# An antibody Fv against a polymerase nucleotidyl transferase domain

The starting design is an antibody Fv that lies across one face of its target, a polymerase nucleotidyl transferase domain-containing protein. The heavy chain covers the target's helical Phe91, Tyr92 and Phe95 and reaches its acidic Asp47 and Glu80. The light chain meets the target loop around Leu45 and the helix carrying Tyr67 and Phe71. Every complex here is a computed model, and every binding outcome is a prediction rather than a measurement.

Target: MERIAYFKSPERFVREMKEHIYKVVKEFEIYIFGSAVRGDYSPGLSDIDVAIVSDEFKDRDKKLQVYDLLFEKYFHTPFEFHILTKRQWEFYRRFIGDDLVKV

Starting design: VH: QVQLVQSGAEVKKPGSSVKVSCKASGGNFLLAYHHWVRQAPGQGLEWIGRIIVNEDDLNYNQKFKGRATITADKSTSTAYMELSSLRSEDTAVYYCARRSIPDRESILYWGQGTLVTVSS VL: QIQLTQSPSSLSASVGDRVTITCSASSSVGSVYWYQQKPGKAPKAWIYYASKLASGVPSRFSGSGSGTDYTLTISSLQPEDFATYYCQQYNFRSLTFGGGTKVEIK

Folding the sequences together gives this model.
Amino acid sequence: MERIAYFKSPERFVREMKEHIYKVVKEFEIYIFGSAVRGDYSPGLSDIDVAIVSDEFKDRDKKLQVYDLLFEKYFHTPFEFHILTKRQWEFYRRFIGDDLVKV
Amino acid sequence: QVQLVQSGAEVKKPGSSVKVSCKASGGNFLLAYHHWVRQAPGQGLEWIGRIIVNEDDLNYNQKFKGRATITADKSTSTAYMELSSLRSEDTAVYYCARRSIPDRESILYWGQGTLVTVSS
Amino acid sequence: QIQLTQSPSSLSASVGDRVTITCSASSSVGSVYWYQQKPGKAPKAWIYYASKLASGVPSRFSGSGSGTDYTLTISSLQPEDFATYYCQQYNFRSLTFGGGTKVEIK
């Protein structure tokens, strides 16, 4: 799949990710952020940053389970995953502002 | 602009440990990948591991698991790499390298390097 | 566990020659980065995402490739291009480097 295809419709892939993550995590939110949201990305240069947010990730084993699951399916894509507690995500939000989309 | 300043050169005996520091200025210390890379004399670049401070996220090259420990001190904006049970093969220049989160271009910014010499 | 194989490991060429360095990944990657390193110095970003030149890099350098196969080309080699060139890729927040290509001027 061409790299540009991920940037043009990242939400459909993120919806697929949600289905896999629900098998491990009961409650979470998922966001796309950064240049993919602003539209000023360079498909050859940019990553698509994805935040998976849940306080269940205070459990490091659960964080690693989700990381391994996502690696197995998406390692060849421009997606970069951030597996975060709500407090860690609040810190990100202060810096990224409105450059995010909840999926 | 991101600047990375590393601690000075060290000479160590086999079996001891070394802890290299990397003080960052500029950018957001918590929202960055802090990588450690080494280069033995006449050899290529070898990734050791990294930390993302805000995510409490550590990852190590399997070759260094059990010997390398990467930490950070957010109050001083300093990342550390400690390598234990040193042997002569660990003689190398050790670099810190940093990439921001989010990062539009995923560019690594490098420290000046720290020579660690392991000799009897 | 992506491995990057650079070829050649070293080369010697004359000023003005066209030089091509290859980087081959063990499985498909999103892109590669290229670094120039001179003796005693830290690596410098040279080409990012396979083809975008870093600021200040002369236009005689170019990069191309996708999937598993990437190249760095110097259209007309200059004396200041003596260095070792490394390809690098990100793989799920880790780094992988190629073995390097040392370019020497005859």
């Amino acid at each position: 799949m061409e790299r540009i295809a991920y940037f043009k419709s990242p939400e459909r892939f993120v919806r697929e990710m949600k289905e896999h993550i629900y098998k491990v995590v009961k409650e979470f939110e998922i966001y796309i952020f950064g240049s993919a949201v602003r539209g000023d990305y360079s498909p050859g240069l940019s990553d698509i940053d994805v935040a998976i947010v849940s306080d269940e990730f205070k459990d490091r084993d659960k964080k690693l389970q989700v990381y391994d699951l996502l690696f197995e399916k998406y390692f060849h894509t421009p997606f970069e995953f951030h597996i975060l507690t709500k407090r860690q995500w609040e810190f990100y939000r202060r810096f990224i502002g409105d450059d995010l989309v909840k999926v | 602009q991101v600047q990375l300043v590393q601690s000075g050169a060290e000479v160590k005996k086999p079996g001891s440990s070394v802890k290299v520091s990397c003080k960052a200025s500029g950018g957001n210390f918590l929202l960055a990948y802090h990588h450690w890379v080494r280069q033995a004399p006449g050899q290529g670049l070898e990734w050791i591991g990294r930390i993302i401070v805000n995510e409490d996220d550590l990852n190590y090259n399997q070759k260094f698991k059990g010997r390398a420990t990467i930490t950070a001190d957010k109050s001083t904006s300093t990342a550390y790499m400690e390598l234990s049970s040193l042997r002569s093969e660990d003689t190398a220049v050790y670099y810190c390298a940093r990439r921001s989160i989010p990062d539009r271009e995923s560019i690594l910014y490098w420290g000046q390097g720290t020579l660690v010499t392991v000799s009897s | 566990q992506i491995q990057l194989t650079q070829s050649p490991s070293s080369l010697s060429a004359s000023v003005g020659d066209r030089v091509t360095i290859t980087c081959s990944a063990s499985s498909s990657v999103g892109s590669v980065y290229w670094y120039q390193q001179k003796p005693g110095k830290a690596p410098k970003a040279w080409i990012y995402y396979a083809s975008k030149l870093a600021s200040g890099v002369p236009s005689r350098f170019s990069g191309s490739g996708s999937g598993t196969d990437y190249t760095l080309t110097i259209s007309s080699l200059q004396p200041e291009d003596f260095a070792t060139y490394y390809c690098q890729q990100y793989n799920f927040r880790s780094l992988t480097f190629g073995g390097g290509t040392k370019v020497e001027i005859k």

Numbering is sequential along each chain, and binder residues are marked heavy or light. Each mutant is built on the running best and compared with it.

## The acidic pair and its flanks

We begin with heavy Arg99→His in CDR-H3, where the arginine forms salt bridges with target Asp47 and Glu80. The mutation is predicted to weaken binding, so the starting design stays. Histidine makes no lasting contact, probably because it is too short, and too seldom charged, to engage the acids.

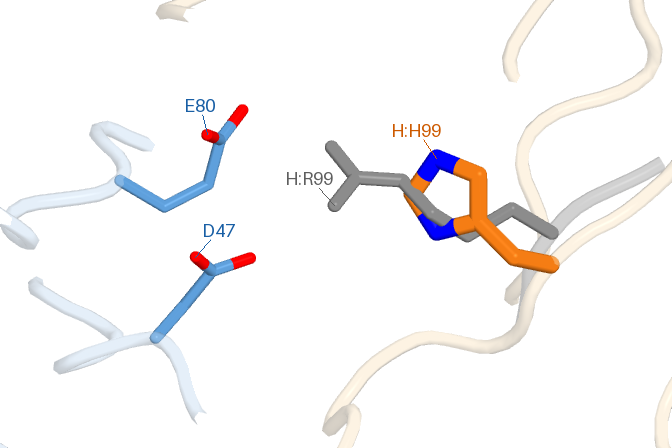
Heavy Arg99→His beside target Asp47 and Glu80, with the old side chain gray, the new one orange and target residues blue. Dashes in these pictures mark polar contacts in a single prediction; some don't hold up in repeat predictions, and the text doesn't count them.

Heavy Leu31→Val shortens a CDR-H1 side chain resting against target Phe91, Tyr92 and Phe95. Predicted binding hardly moves, and leucine stays. Valine reaches the same rings, which suggests that either hydrophobic side chain can cover them.

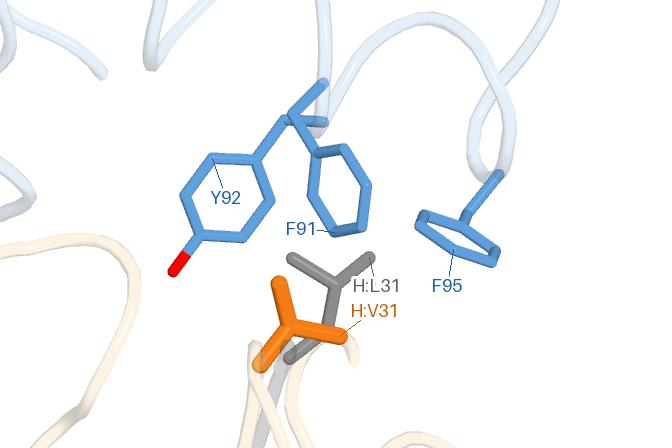
Heavy Leu31→Val with target Phe91, Tyr92 and Phe95.

Light Gly30→Glu adds a side chain in CDR-L1, where glycine only grazes target Arg3 and His76. Binding is predicted to stay about the same, and the mutation is set aside. Glutamate forms a salt bridge with target Arg3 and lies along His76, Thr77 and Pro78. The cost of stripping water from the charges may cancel that gain.

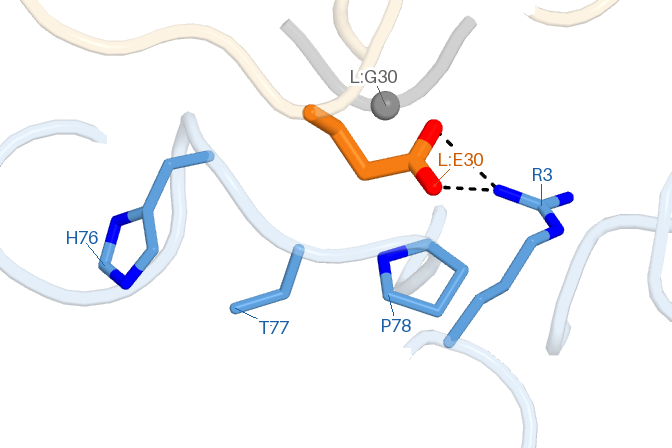
Light Gly30→Glu with target Arg3, His76, Thr77 and Pro78.

In CDR-L3, light Tyr90→Arg replaces a ring that has no consistent contact with the target. This is predicted to strengthen binding greatly, and the mutant becomes the running best. The arginine only brushes target Asp47, while heavy Ile101 gains contact with target Phe33, and light Ile2 with target Phe75. These contacts hardly explain so large an effect, but a positive charge near the acidic pair plausibly helps.

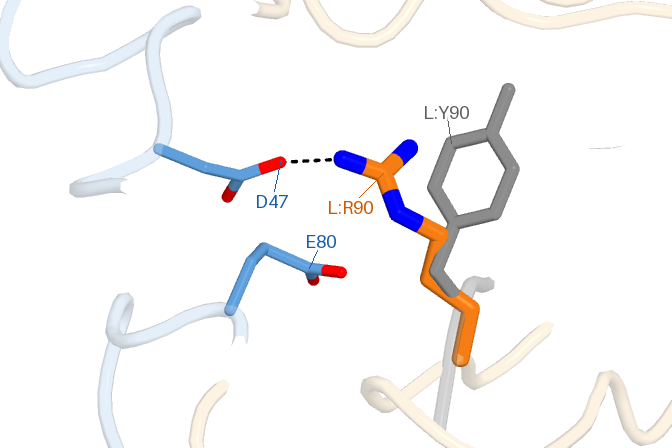
Light Tyr90→Arg with target Asp47 and Glu80.

## The helices around Tyr92 and Asp68

Heavy Ile52→Val trims a CDR-H2 residue at the fringe of target Tyr92. The prediction is essentially unchanged, so isoleucine remains. Valine is just as peripheral. Elsewhere, light Tyr49 gains hydrogen bonds to the target backbone while heavy Asp57 loses its salt bridge to target Lys63, changes that may offset each other.

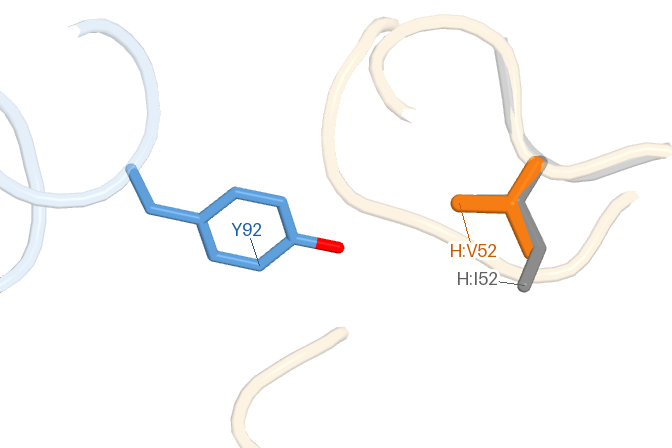
Heavy Ile52→Val with target Tyr92.

Light Arg93→Gln alters a CDR-L3 residue that, in the running best, lies against target Tyr67 and Phe71 and forms a salt bridge with Asp68. Binding is predicted to weaken, and arginine is kept. Of those partners, glutamine retains only Tyr67, so the lost charge pair and reduced aromatic contact are likely causes.

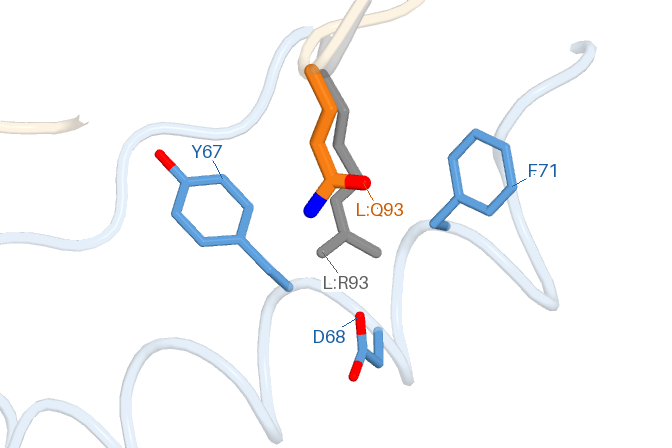
Light Arg93→Gln with target Tyr67, Asp68 and Phe71.

Light Arg93→Glu reverses the charge facing target Tyr67, Asp68 and Phe71. It is predicted to weaken binding sharply and is dropped. The model cannot place this mutant reliably, so we have no new contacts to read, though repulsion from target Asp68 is a reasonable guess.

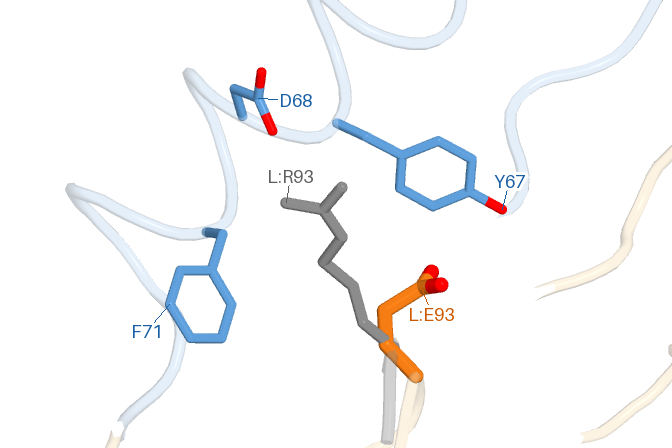
Light Arg93→Glu laid onto the earlier design's pose, with target Tyr67, Asp68 and Phe71.

Back in CDR-H2, heavy Asn54→Leu replaces an amide that hydrogen-bonds to the backbone of target Gln88 and touches Phe91. Predicted binding holds level, and asparagine stays. Leucine leans on target Phe91 and Tyr92, while heavy Leu31 loses touch with target Phe91. This looks like an even trade of polar for hydrophobic contact.

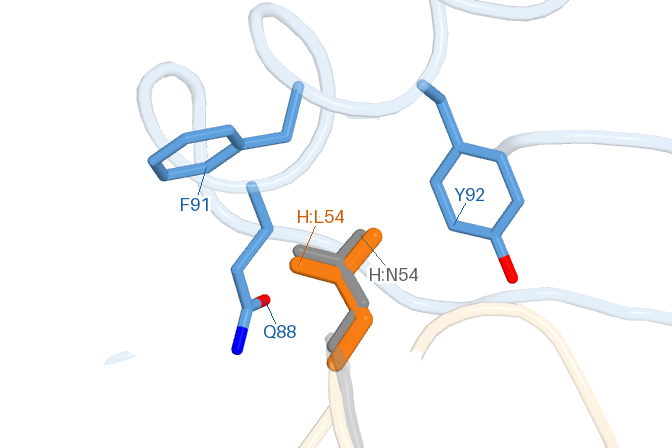
Heavy Asn54→Leu with target Gln88, Phe91 and Tyr92.

## The Asp47 loop and neighboring strands

Light Tyr49→Trp enlarges a CDR-L2 ring that sits against target Arg3 and Gly44. The larger ring is predicted to weaken binding and is not kept. Tryptophan has the same partners, so local contacts do not explain the result. Farther off, heavy Glu55 loses a backbone hydrogen bond to target Gln88, perhaps reflecting a small shift of the Fv.

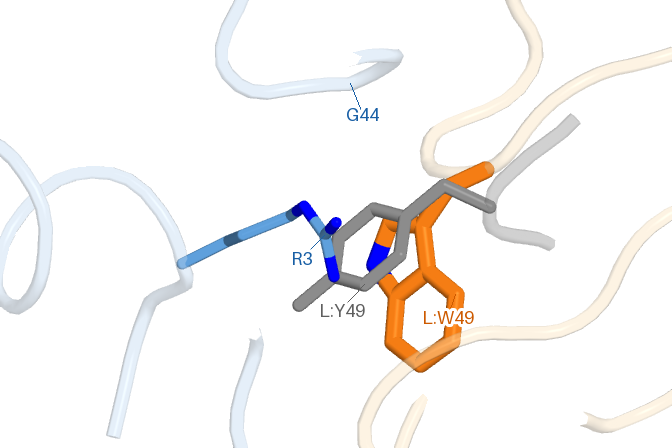
Light Tyr49→Trp with target Arg3 and Gly44.

Heavy Arg99→Asn puts a neutral amide in place of the arginine bridging target Asp47 and Glu80. Predicted binding weakens, leaving the running best as it is. Asparagine finds no stable partner, although light Arg90 now pairs with target Glu80. Together with the histidine mutant, this suggests that the position needs both reach and positive charge.

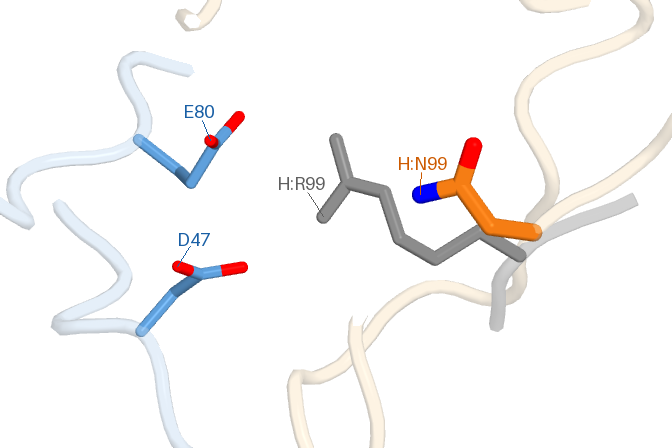
Heavy Arg99→Asn with target Asp47 and Glu80.

## The aromatic patch

Heavy Ile52→Leu moves a branch in the side chain that skims target Tyr92. This is predicted to weaken binding greatly, so isoleucine stays. Leucine makes only glancing contact with target His82 and Tyr92, while heavy Asp57 loses contact with target Tyr67, and heavy Ile101 with target Phe33. Since valine is tolerated, branching close to the backbone may help hold the surrounding loops in shape.

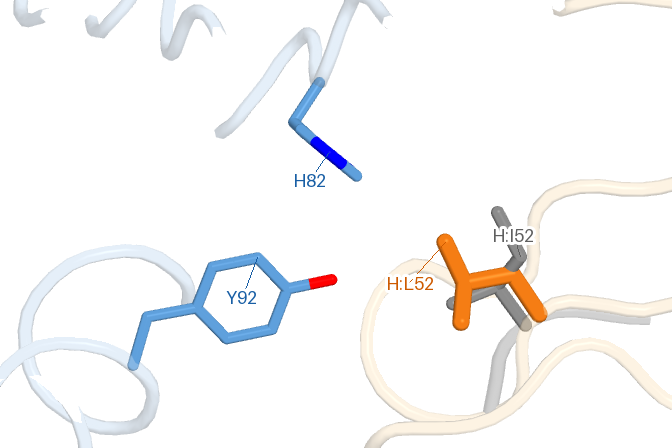
Heavy Ile52→Leu with target His82 and Tyr92.

Heavy Leu30→Met changes a CDR-H1 residue lying on target Phe91. No clear change in binding is predicted, and leucine is retained. Methionine covers the same ring and apparently serves about as well.

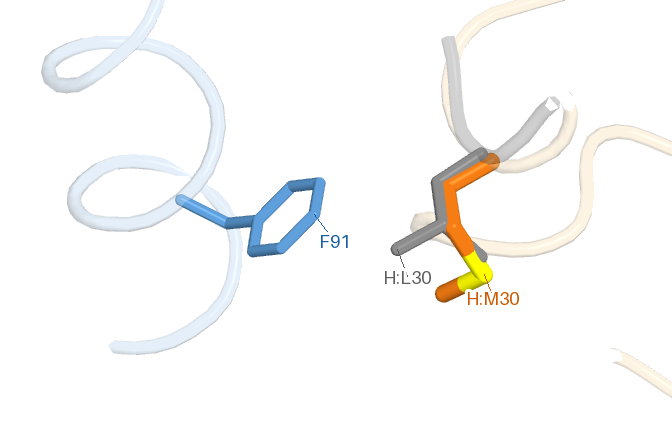
Heavy Leu30→Met with target Phe91.

In CDR-H3, heavy Pro102→Leu replaces a proline nestled against target Phe33 and Gly34. The mutation is predicted to strengthen binding and joins light Arg90 in the running best. Leucine keeps target Phe33 and extends to Tyr92 and Phe95. Filling the space among these rings probably outweighs the hydrogen bonds that heavy Arg104 and Ser106 lose to the backbone of the target's Leu45 loop.

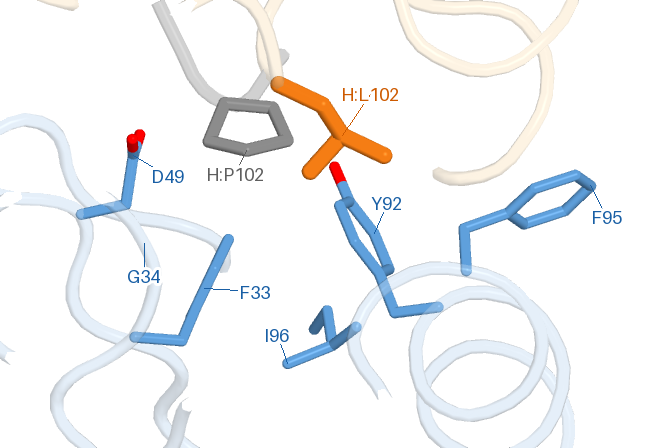
Heavy Pro102→Leu with target Phe33, Gly34, Asp49, Tyr92, Phe95 and Ile96.

## The light-chain side of the interface

Light Gly30→Ser changes a glycine whose backbone now hydrogen-bonds to that of target His76. Binding is predicted to strengthen, and serine is carried forward. It keeps that bond, adds hydrogen bonds to target Arg3 and the Thr77 backbone, and rests against Thr77. Light Arg90 also gains a salt bridge to target Glu80. A small hydroxyl may fit this polar edge at less cost than glutamate, though that mutant had a different background.

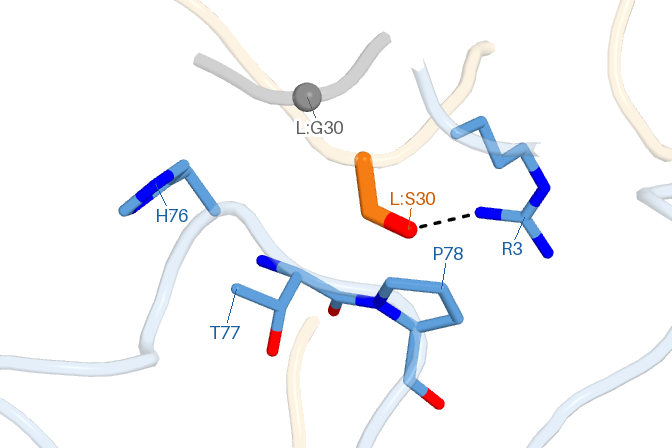
Light Gly30→Ser with target Arg3, His76, Thr77 and Pro78.

Light Arg93→Gly removes the side chain that spans target Tyr67 and Phe71 and pairs with Asp68. The prediction is a large weakening of binding, and arginine stays. Glycine loses those partners and has only a faint contact with target Glu80, while light Arg90 loses its bridge to that acid. As with glutamine and glutamate, the likely lesson is that both length and positive charge matter here.

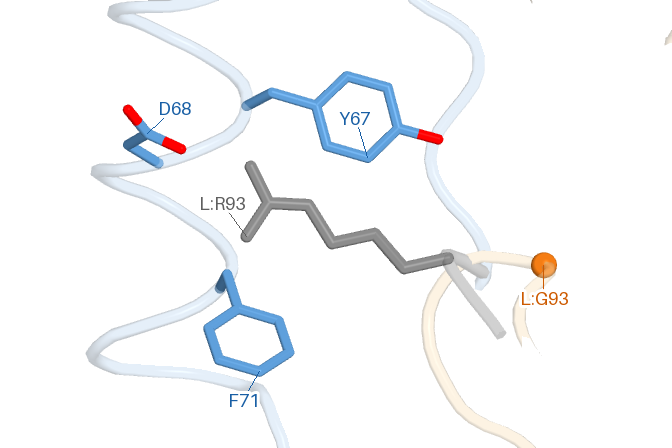
Light Arg93→Gly with target Tyr67, Asp68 and Phe71.

## The interface as a whole

The best design overall is light Tyr90→Arg + heavy Pro102→Leu + light Gly30→Ser, a combination predicted to strengthen binding greatly over the start.

Final design: VH: QVQLVQSGAEVKKPGSSVKVSCKASGGNFLLAYHHWVRQAPGQGLEWIGRIIVNEDDLNYNQKFKGRATITADKSTSTAYMELSSLRSEDTAVYYCARRSILDRESILYWGQGTLVTVSS VL: QIQLTQSPSSLSASVGDRVTITCSASSSVSSVYWYQQKPGKAPKAWIYYASKLASGVPSRFSGSGSGTDYTLTISSLQPEDFATYYCQQRNFRSLTFGGGTKVEIK

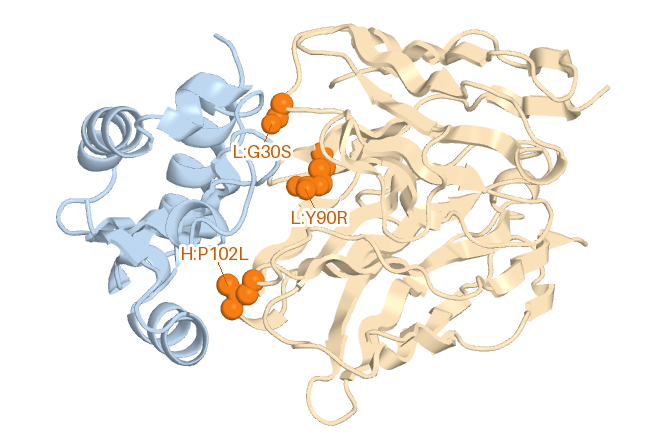
The whole final complex, with the target pale blue, the binder pale orange and side chains that differ from the start as orange spheres.

So what does this target want? The predictions favor long, positive side chains facing its acids: heavy Arg99 and light Arg90 at target Asp47 and Glu80, and light Arg93 at target Asp68. Over the aromatic patch they favor hydrophobic side chains, with leucine at heavy 102 and some latitude at heavy 30 and 31. Light 30 is best served by a small hydrogen-bonding residue such as serine.

The predictions argue against shorter, neutral residues at heavy 99 or light 93, and especially against an acid or glycine at light 93. Shape appears to matter too: they favor tyrosine over tryptophan at light 49, and isoleucine or valine over leucine at heavy 52.